Side-chain swaps in a minibinder for an HPt domain-containing protein

The target was an HPt domain-containing protein from Rhodobacterales.

Target sequence: MEVPMLDRRQIERLRSDLGHAELKKIANLFAAEARETLATLSTERDPDHRDMHLHGLCGSARTLGLSSLAAACQRGESAAELGRRVEQSLAAFAALTRVR

Starting minibinder, 81 residues: DLRKKVKNSELIDYLIELLENAVKKGQPRIARVILDFLKAQLAAYNSTVSSIKEYFDKNSDLSDDEIEAVAERLLKVIEKN

Here is the predicted structure of the unmutated complex.
């Protein structure tokens, strides 16, 4: 079975608990943080620091319901591949959580 | 360094604000959601946060009072650093 791009049940739980505006702000801040993390990963040589960054990204992605991205982080995909997954996941998240 | 991570992350700053408000207002469902975010982000930077994460991950049925206690403990660790 393929891991879905989004965990819809988790995302709906977040929306219900936090509200649309707060969830949107968290997603936007996550996007900025994820992009910064990936830039750091592309130049980081210390394996322990790389693991720290990947762990943080994976955890936040999992909590936000970005299942495919979280799995990719856990597999240790390259910064370039993770970057593509971040953009795909956030676009799907925005479409799913759009009002109306 | 925990202090540096917190200072340099707008996401973490916002999550801390949300957690403080949830505890103040007695909103444990919101506090639980925010704890999930913060423990994942901060565990690599601080051993006490890592212990909090381990406890939280092992105990899926924490009561409202236990959630508040975990949230207050996490906030105290962040404040000290």

Every structure and binding outcome here was computed, not measured.

After Y14R, the predicted affinity for the target was far lower. The binder's Tyr14, on helix 2, had rested against the target's Lys25, Ile26 and Leu29, and the arginine mutant could not be placed reliably. Arginine probably covered this largely greasy patch poorly, and it would have brought a positive charge near Lys25. The starting design remained the parent, the best design so far and the basis of the next mutant.

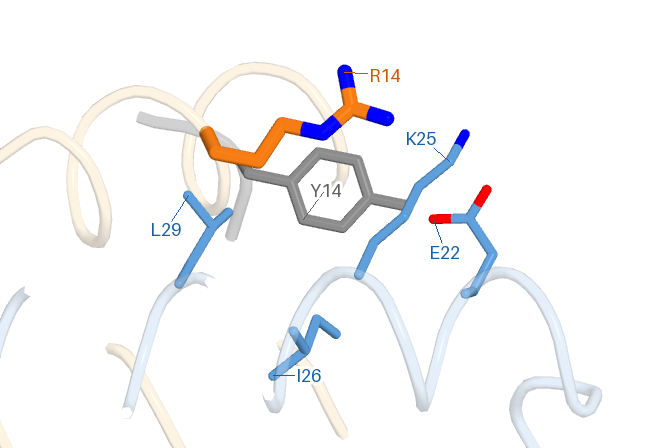
Y14R beside the target's Glu22, Lys25, Ile26 and Leu29, with the old side chain gray, the new one orange and target residues blue. Here and below, any dashes link polar atoms that lie close in one sampled model; the text follows the consensus of the predictions, so the two can differ.

F37I+A44V probably made little difference to binding, and the parent was kept. On binder helix 3, Phe37 had reached the target's Ile26, Thr63 and Leu64, whereas isoleucine held only Thr63. Valine at 44 settled against the target's Met52, which alanine had only grazed, and the binder's Glu10 met the target's Leu29. These gains may have offset the loss.

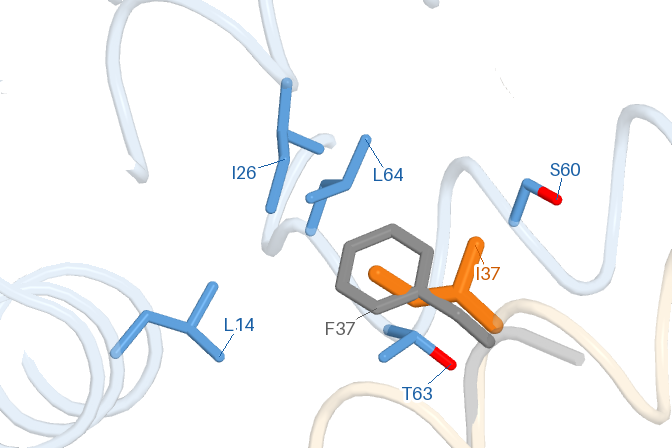
F37I near the target's Leu14, Ile26, Ser60, Thr63 and Leu64.

With L11A+F37S, the binder's computed affinity fell sharply, and the mutant was dropped. The binder's Leu11 had leaned on the target's Leu29, and Phe37 on its Ile26, Thr63 and Leu64. With both side chains cut short, no convincing complex emerged. Losing so much hydrophobic surface was the likely cause, though the share of each swap was unknown.

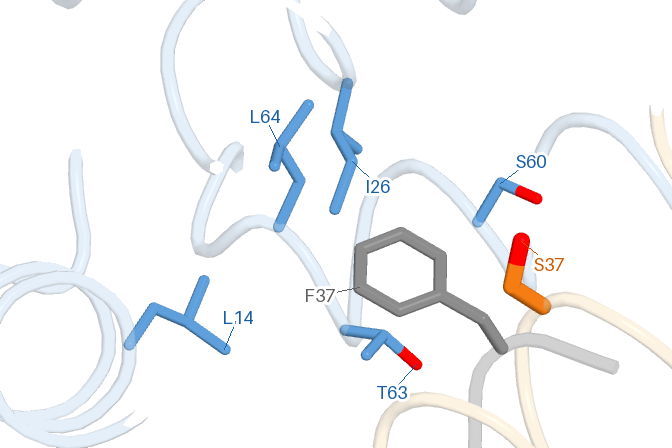
F37S laid onto the parent's pose, with the target's Leu14, Ile26, Ser60, Thr63 and Leu64.

L18K+F56E left the binder gripping the target about as well as before in the prediction. The binder's Leu18 had just brushed the target's Ile26, and lysine instead formed a salt bridge with its Glu22. Binder position 56 made no lasting contact either way. Exposed charge pairs often add little because water competes for both partners, which may have applied here. Neither swap was kept.

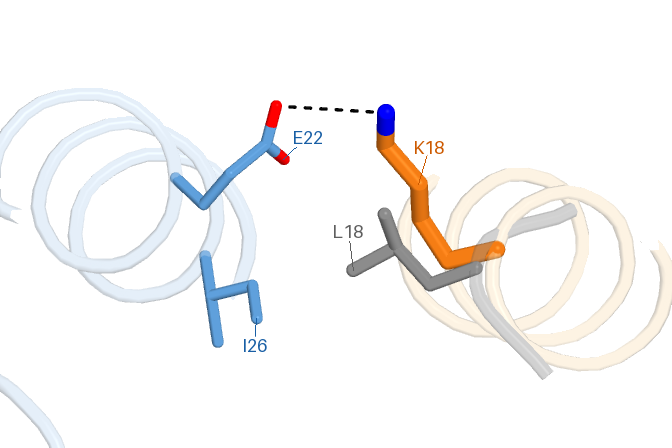
L18K beside the target's Glu22 and Ile26.

After L11A+F37Y, the modelled affinity was much lower than the parent's. The hydrophobic contacts of the binder's Leu11 and Phe37 gave way to an uncertain placement, even though position 37 still had a ring. Both mutants carrying L11A had fared badly, casting suspicion on the lost cover over the target's Leu29, but tyrosine's added hydroxyl could also have fitted poorly. The pair was discarded.

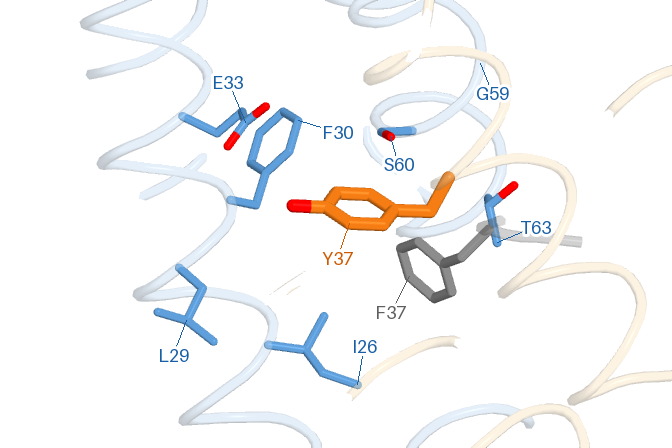
F37Y laid onto the parent's pose, among target residues including Ile26, Phe30, Ser60 and Thr63.

R29I+I30D was predicted to impair binding severely and was not carried forward. The binder's Arg29 had formed a salt bridge with the target's Asp17, while Ile30 lay at the fringe of the target's Asp17 and Leu18. The mutant had no dependable bound arrangement. Removing a positive charge and adding a negative one near Asp17 plausibly turned attraction into repulsion.

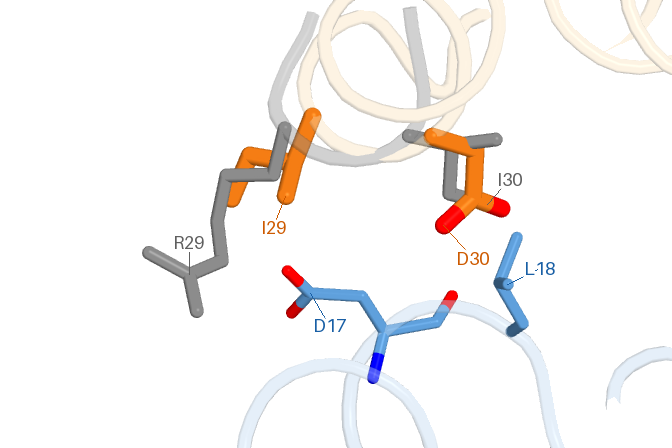
R29I+I30D beside the target's Asp17 and Leu18.

With A40G+A44F, the expected affinity fell, so the parent stood. The binder's new Phe44 lay against the target's Met52 and His55, but Gly40 lost alanine's contact with the target's Gly59 and only skimmed its His55 and Gly56. The salt bridge from binder Lys5 to target Glu33 also disappeared. Glycine may have loosened the helix and left a gap, or the large ring may have shifted the fit.

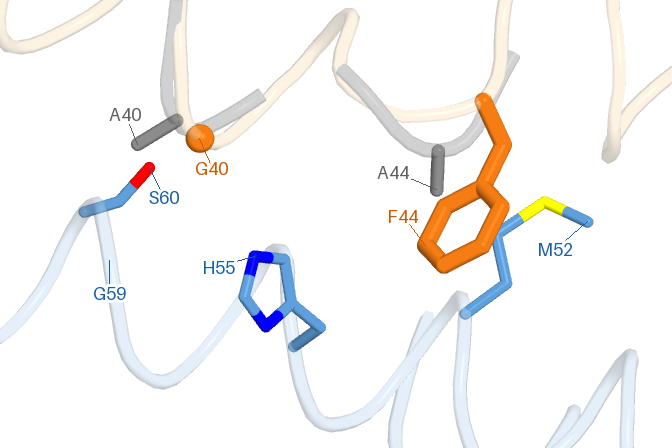
A40G+A44F near the target's Met52, His55, Gly59 and Ser60.

L11Y made the design a better predicted binder, and this mutant became the parent. Where the binder's Leu11 had contacted only Leu29 on the target, tyrosine reached Leu29, Phe30, Glu33 and Ser60, and made a hydrogen bond to Ser60. The binder's Gln41 also gained contact with the target's Gly56. The larger aromatic side chain apparently filled space that leucine had left open between two helical stretches of the target.

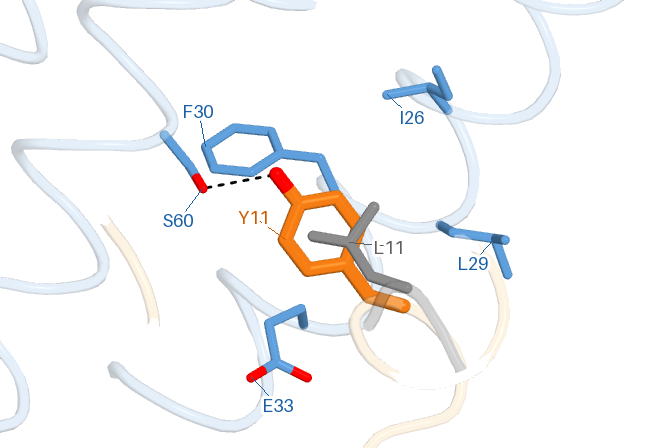
L11Y among the target's Ile26, Leu29, Phe30, Glu33 and Ser60.

After Y14K, the computed affinity was far below that of the new parent, which was retained. In that parent, Tyr14 covered the target's Lys25, Ile26 and Leu29 and hydrogen-bonded to its Glu22. Lysine kept only Leu29. The binder's Ser9 also lost its hydrogen bond to target Glu33, and Tyr11 no longer nestled against target Ser60. As with arginine, a flexible, positively charged chain seemed a poor substitute for the ring.

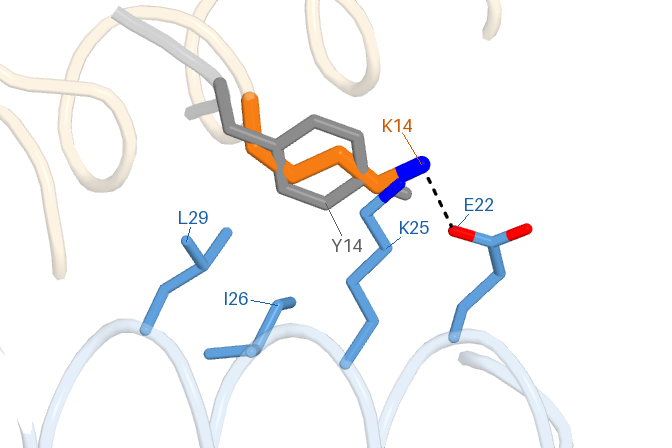
Y14K beside the target's Glu22, Lys25, Ile26 and Leu29.

A44P+E79R improved predicted binding, and both swaps passed into the parent. Alanine at binder position 44 had contacted the target's Met52, and proline added His55. The backbone of the binder's Ala40 gained a hydrogen bond to that histidine, while Phe37 lost touch with the target's Leu14. Proline usually disturbs helices, but here it may have adjusted helix 3 favorably. Binder position 79 had no persistent target contact before or after, making proline the likelier contributor, although neither swap was tested alone.

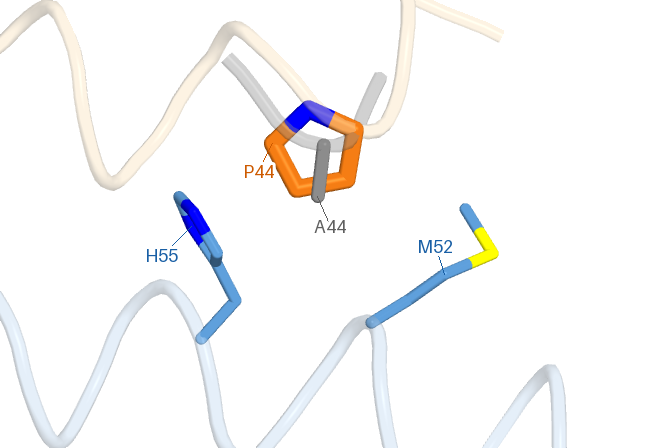
A44P beside the target's Met52 and His55.

With Y14D+F37N, the modelled affinity dropped steeply, and the mutant was set aside. The binder's Tyr14 and Phe37 had both pressed against the target's Ile26 and the surface around it. With short polar side chains in their place, no trustworthy complex was found. Aspartate and asparagine are costly to pull out of water and probably offered this hydrophobic surface little in return.

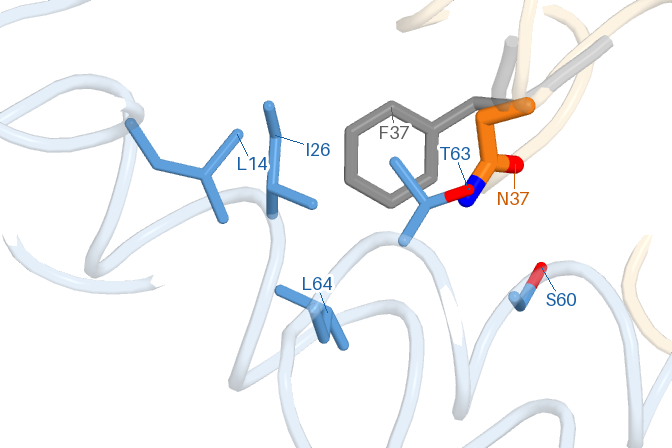
F37N laid onto the parent's pose, with the target's Leu14, Ile26, Ser60, Thr63 and Leu64.

S9M+R29V made the design bind far worse in the prediction, leaving the parent unchanged. The binder's Ser9, in a loop, had hydrogen-bonded to the target's Glu33, and Arg29 had lain against the target's Asp17. The mutant's position on the target was unresolved. Each swap offered a greasy side chain to an acidic partner, and either mismatch could have been responsible.

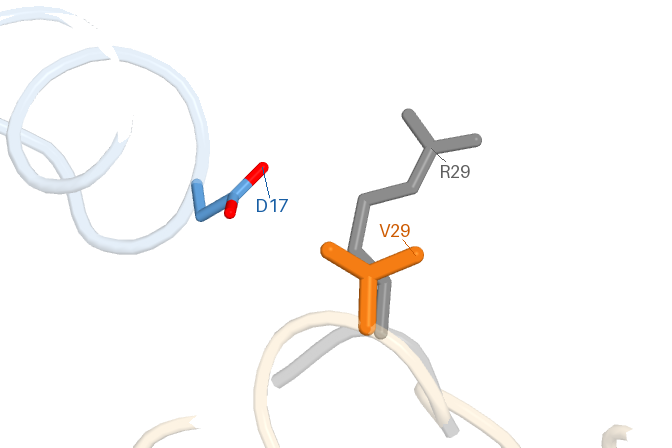
R29V laid onto the parent's pose, beside the target's Asp17.

After F37L, the predicted affinity was about the same. Leucine kept phenylalanine's contacts with the target's Thr63 and Leu64 and traded Ile26 for Ser60. Nearby contacts shuffled too: binder Ile30 met target Leu18 and binder Asp36 met Thr63, while binder Leu15 left Ile26. Together with the isoleucine mutant, this suggested that a sizeable hydrophobic side chain could serve at 37 without being aromatic. The parent kept Phe37.

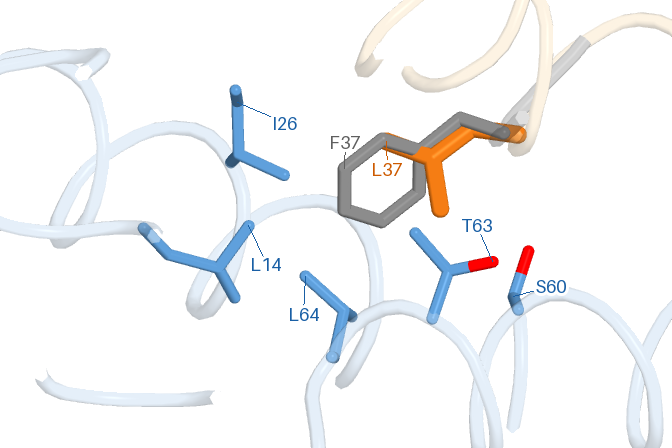
F37L near the target's Leu14, Ile26, Ser60, Thr63 and Leu64.

S9G+Q41N was expected to impair binding and was not adopted. Glycine lost the hydrogen bond from binder Ser9 to target Glu33, and the binder's Lys5 lost its salt bridge to the same residue. Asparagine at 41 still touched the target's Gly56 and bonded to its Ser60, but lacked glutamine's hydrogen bond to the Gly56 backbone, presumably because it was shorter. Thinner polar contacts at either site could have explained the decline.

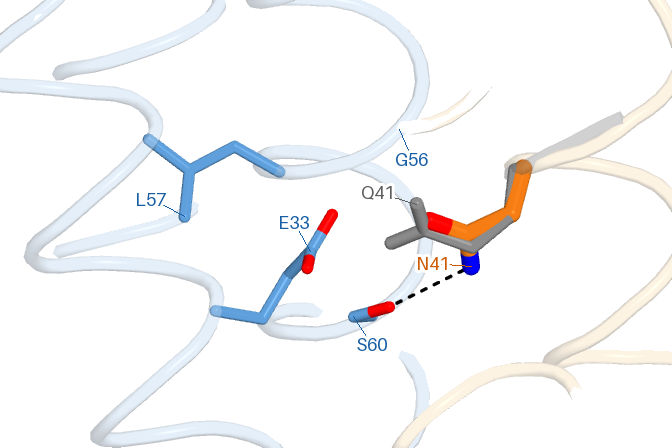
Q41N with the target's Glu33, Gly56, Leu57 and Ser60.

With Y11F+Y45W, the computed affinity stayed roughly where it was, and so did the parent. Phenylalanine at binder position 11 held on to the target's Leu29, Phe30 and Glu33 but lost Ser60, hydrogen bond included. Tryptophan at 45 kept tyrosine's contact with the target's Met52 and added His53. The ring at 11 may therefore have mattered more than its hydroxyl, unless the tryptophan made up for the loss.

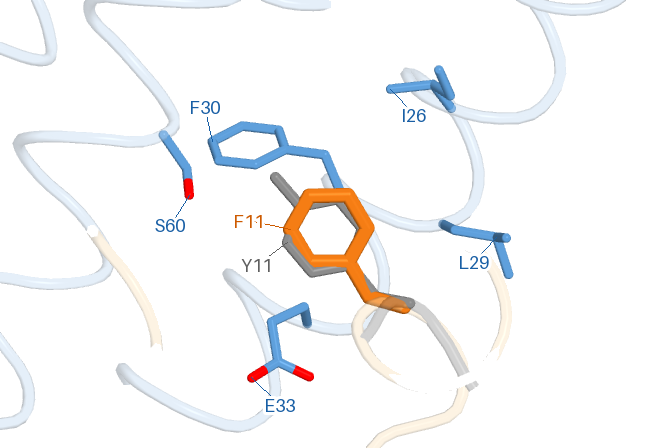
Y11F among the target's Ile26, Leu29, Phe30, Glu33 and Ser60.

Y11T+Y14F made the design a much weaker predicted binder, and it was dropped. The binder's two tyrosines had shared the target's Leu29, with Tyr11 bonding to target Ser60 and Tyr14 to target Glu22. The mutant could not be seated with any certainty. Threonine was probably too small to replace the ring at 11, though losing the hydroxyl at 14 may also have hurt.

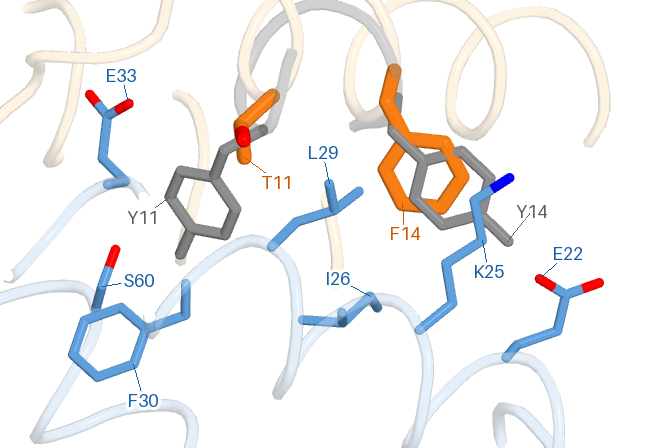
Y11T+Y14F laid onto the parent's pose, with the target's Glu22, Lys25, Ile26, Leu29, Phe30, Glu33 and Ser60.

The best design overall carried L11Y+A44P+E79R. It was predicted to bind far better than the starting design, and its interface was modelled with confidence.

Final sequence: DLRKKVKNSEYIDYLIELLENAVKKGQPRIARVILDFLKAQLAPYNSTVSSIKEYFDKNSDLSDDEIEAVAERLLKVIRKN

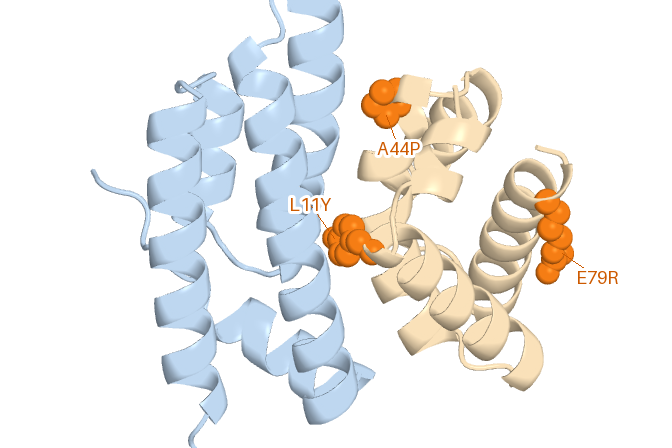
The whole final complex, with the target pale blue, the binder pale orange and the side chains changed by L11Y+A44P+E79R as orange spheres.

The predictions favored a binder whose helices 2 and 3 covered the target's hydrophobic surface around Ile26, Leu29, Phe30 and Leu64. That meant an aromatic ring at binder position 11, tyrosine at 14 and a substantial hydrophobic side chain at 37, where leucine did about as well as phenylalanine. Toward the target's Met52, His55 and Gly59, the preferred combination was alanine at 40, proline at 44 (tested only alongside Arg79) and an aromatic residue at 45.

Around that core, the predictions favored keeping the binder's polar partners: Lys5 and Ser9 for target Glu33, Arg29 for target Asp17, and Gln41 for target Gly56 and Ser60. The clearest thing to avoid was a positive charge at 14. On the less direct evidence of paired swaps, they also disfavored small side chains at 11, aspartate at 14 or 30, polar groups at 37, glycine at 40 with phenylalanine at 44, and giving up Ser9, Arg29 or Gln41.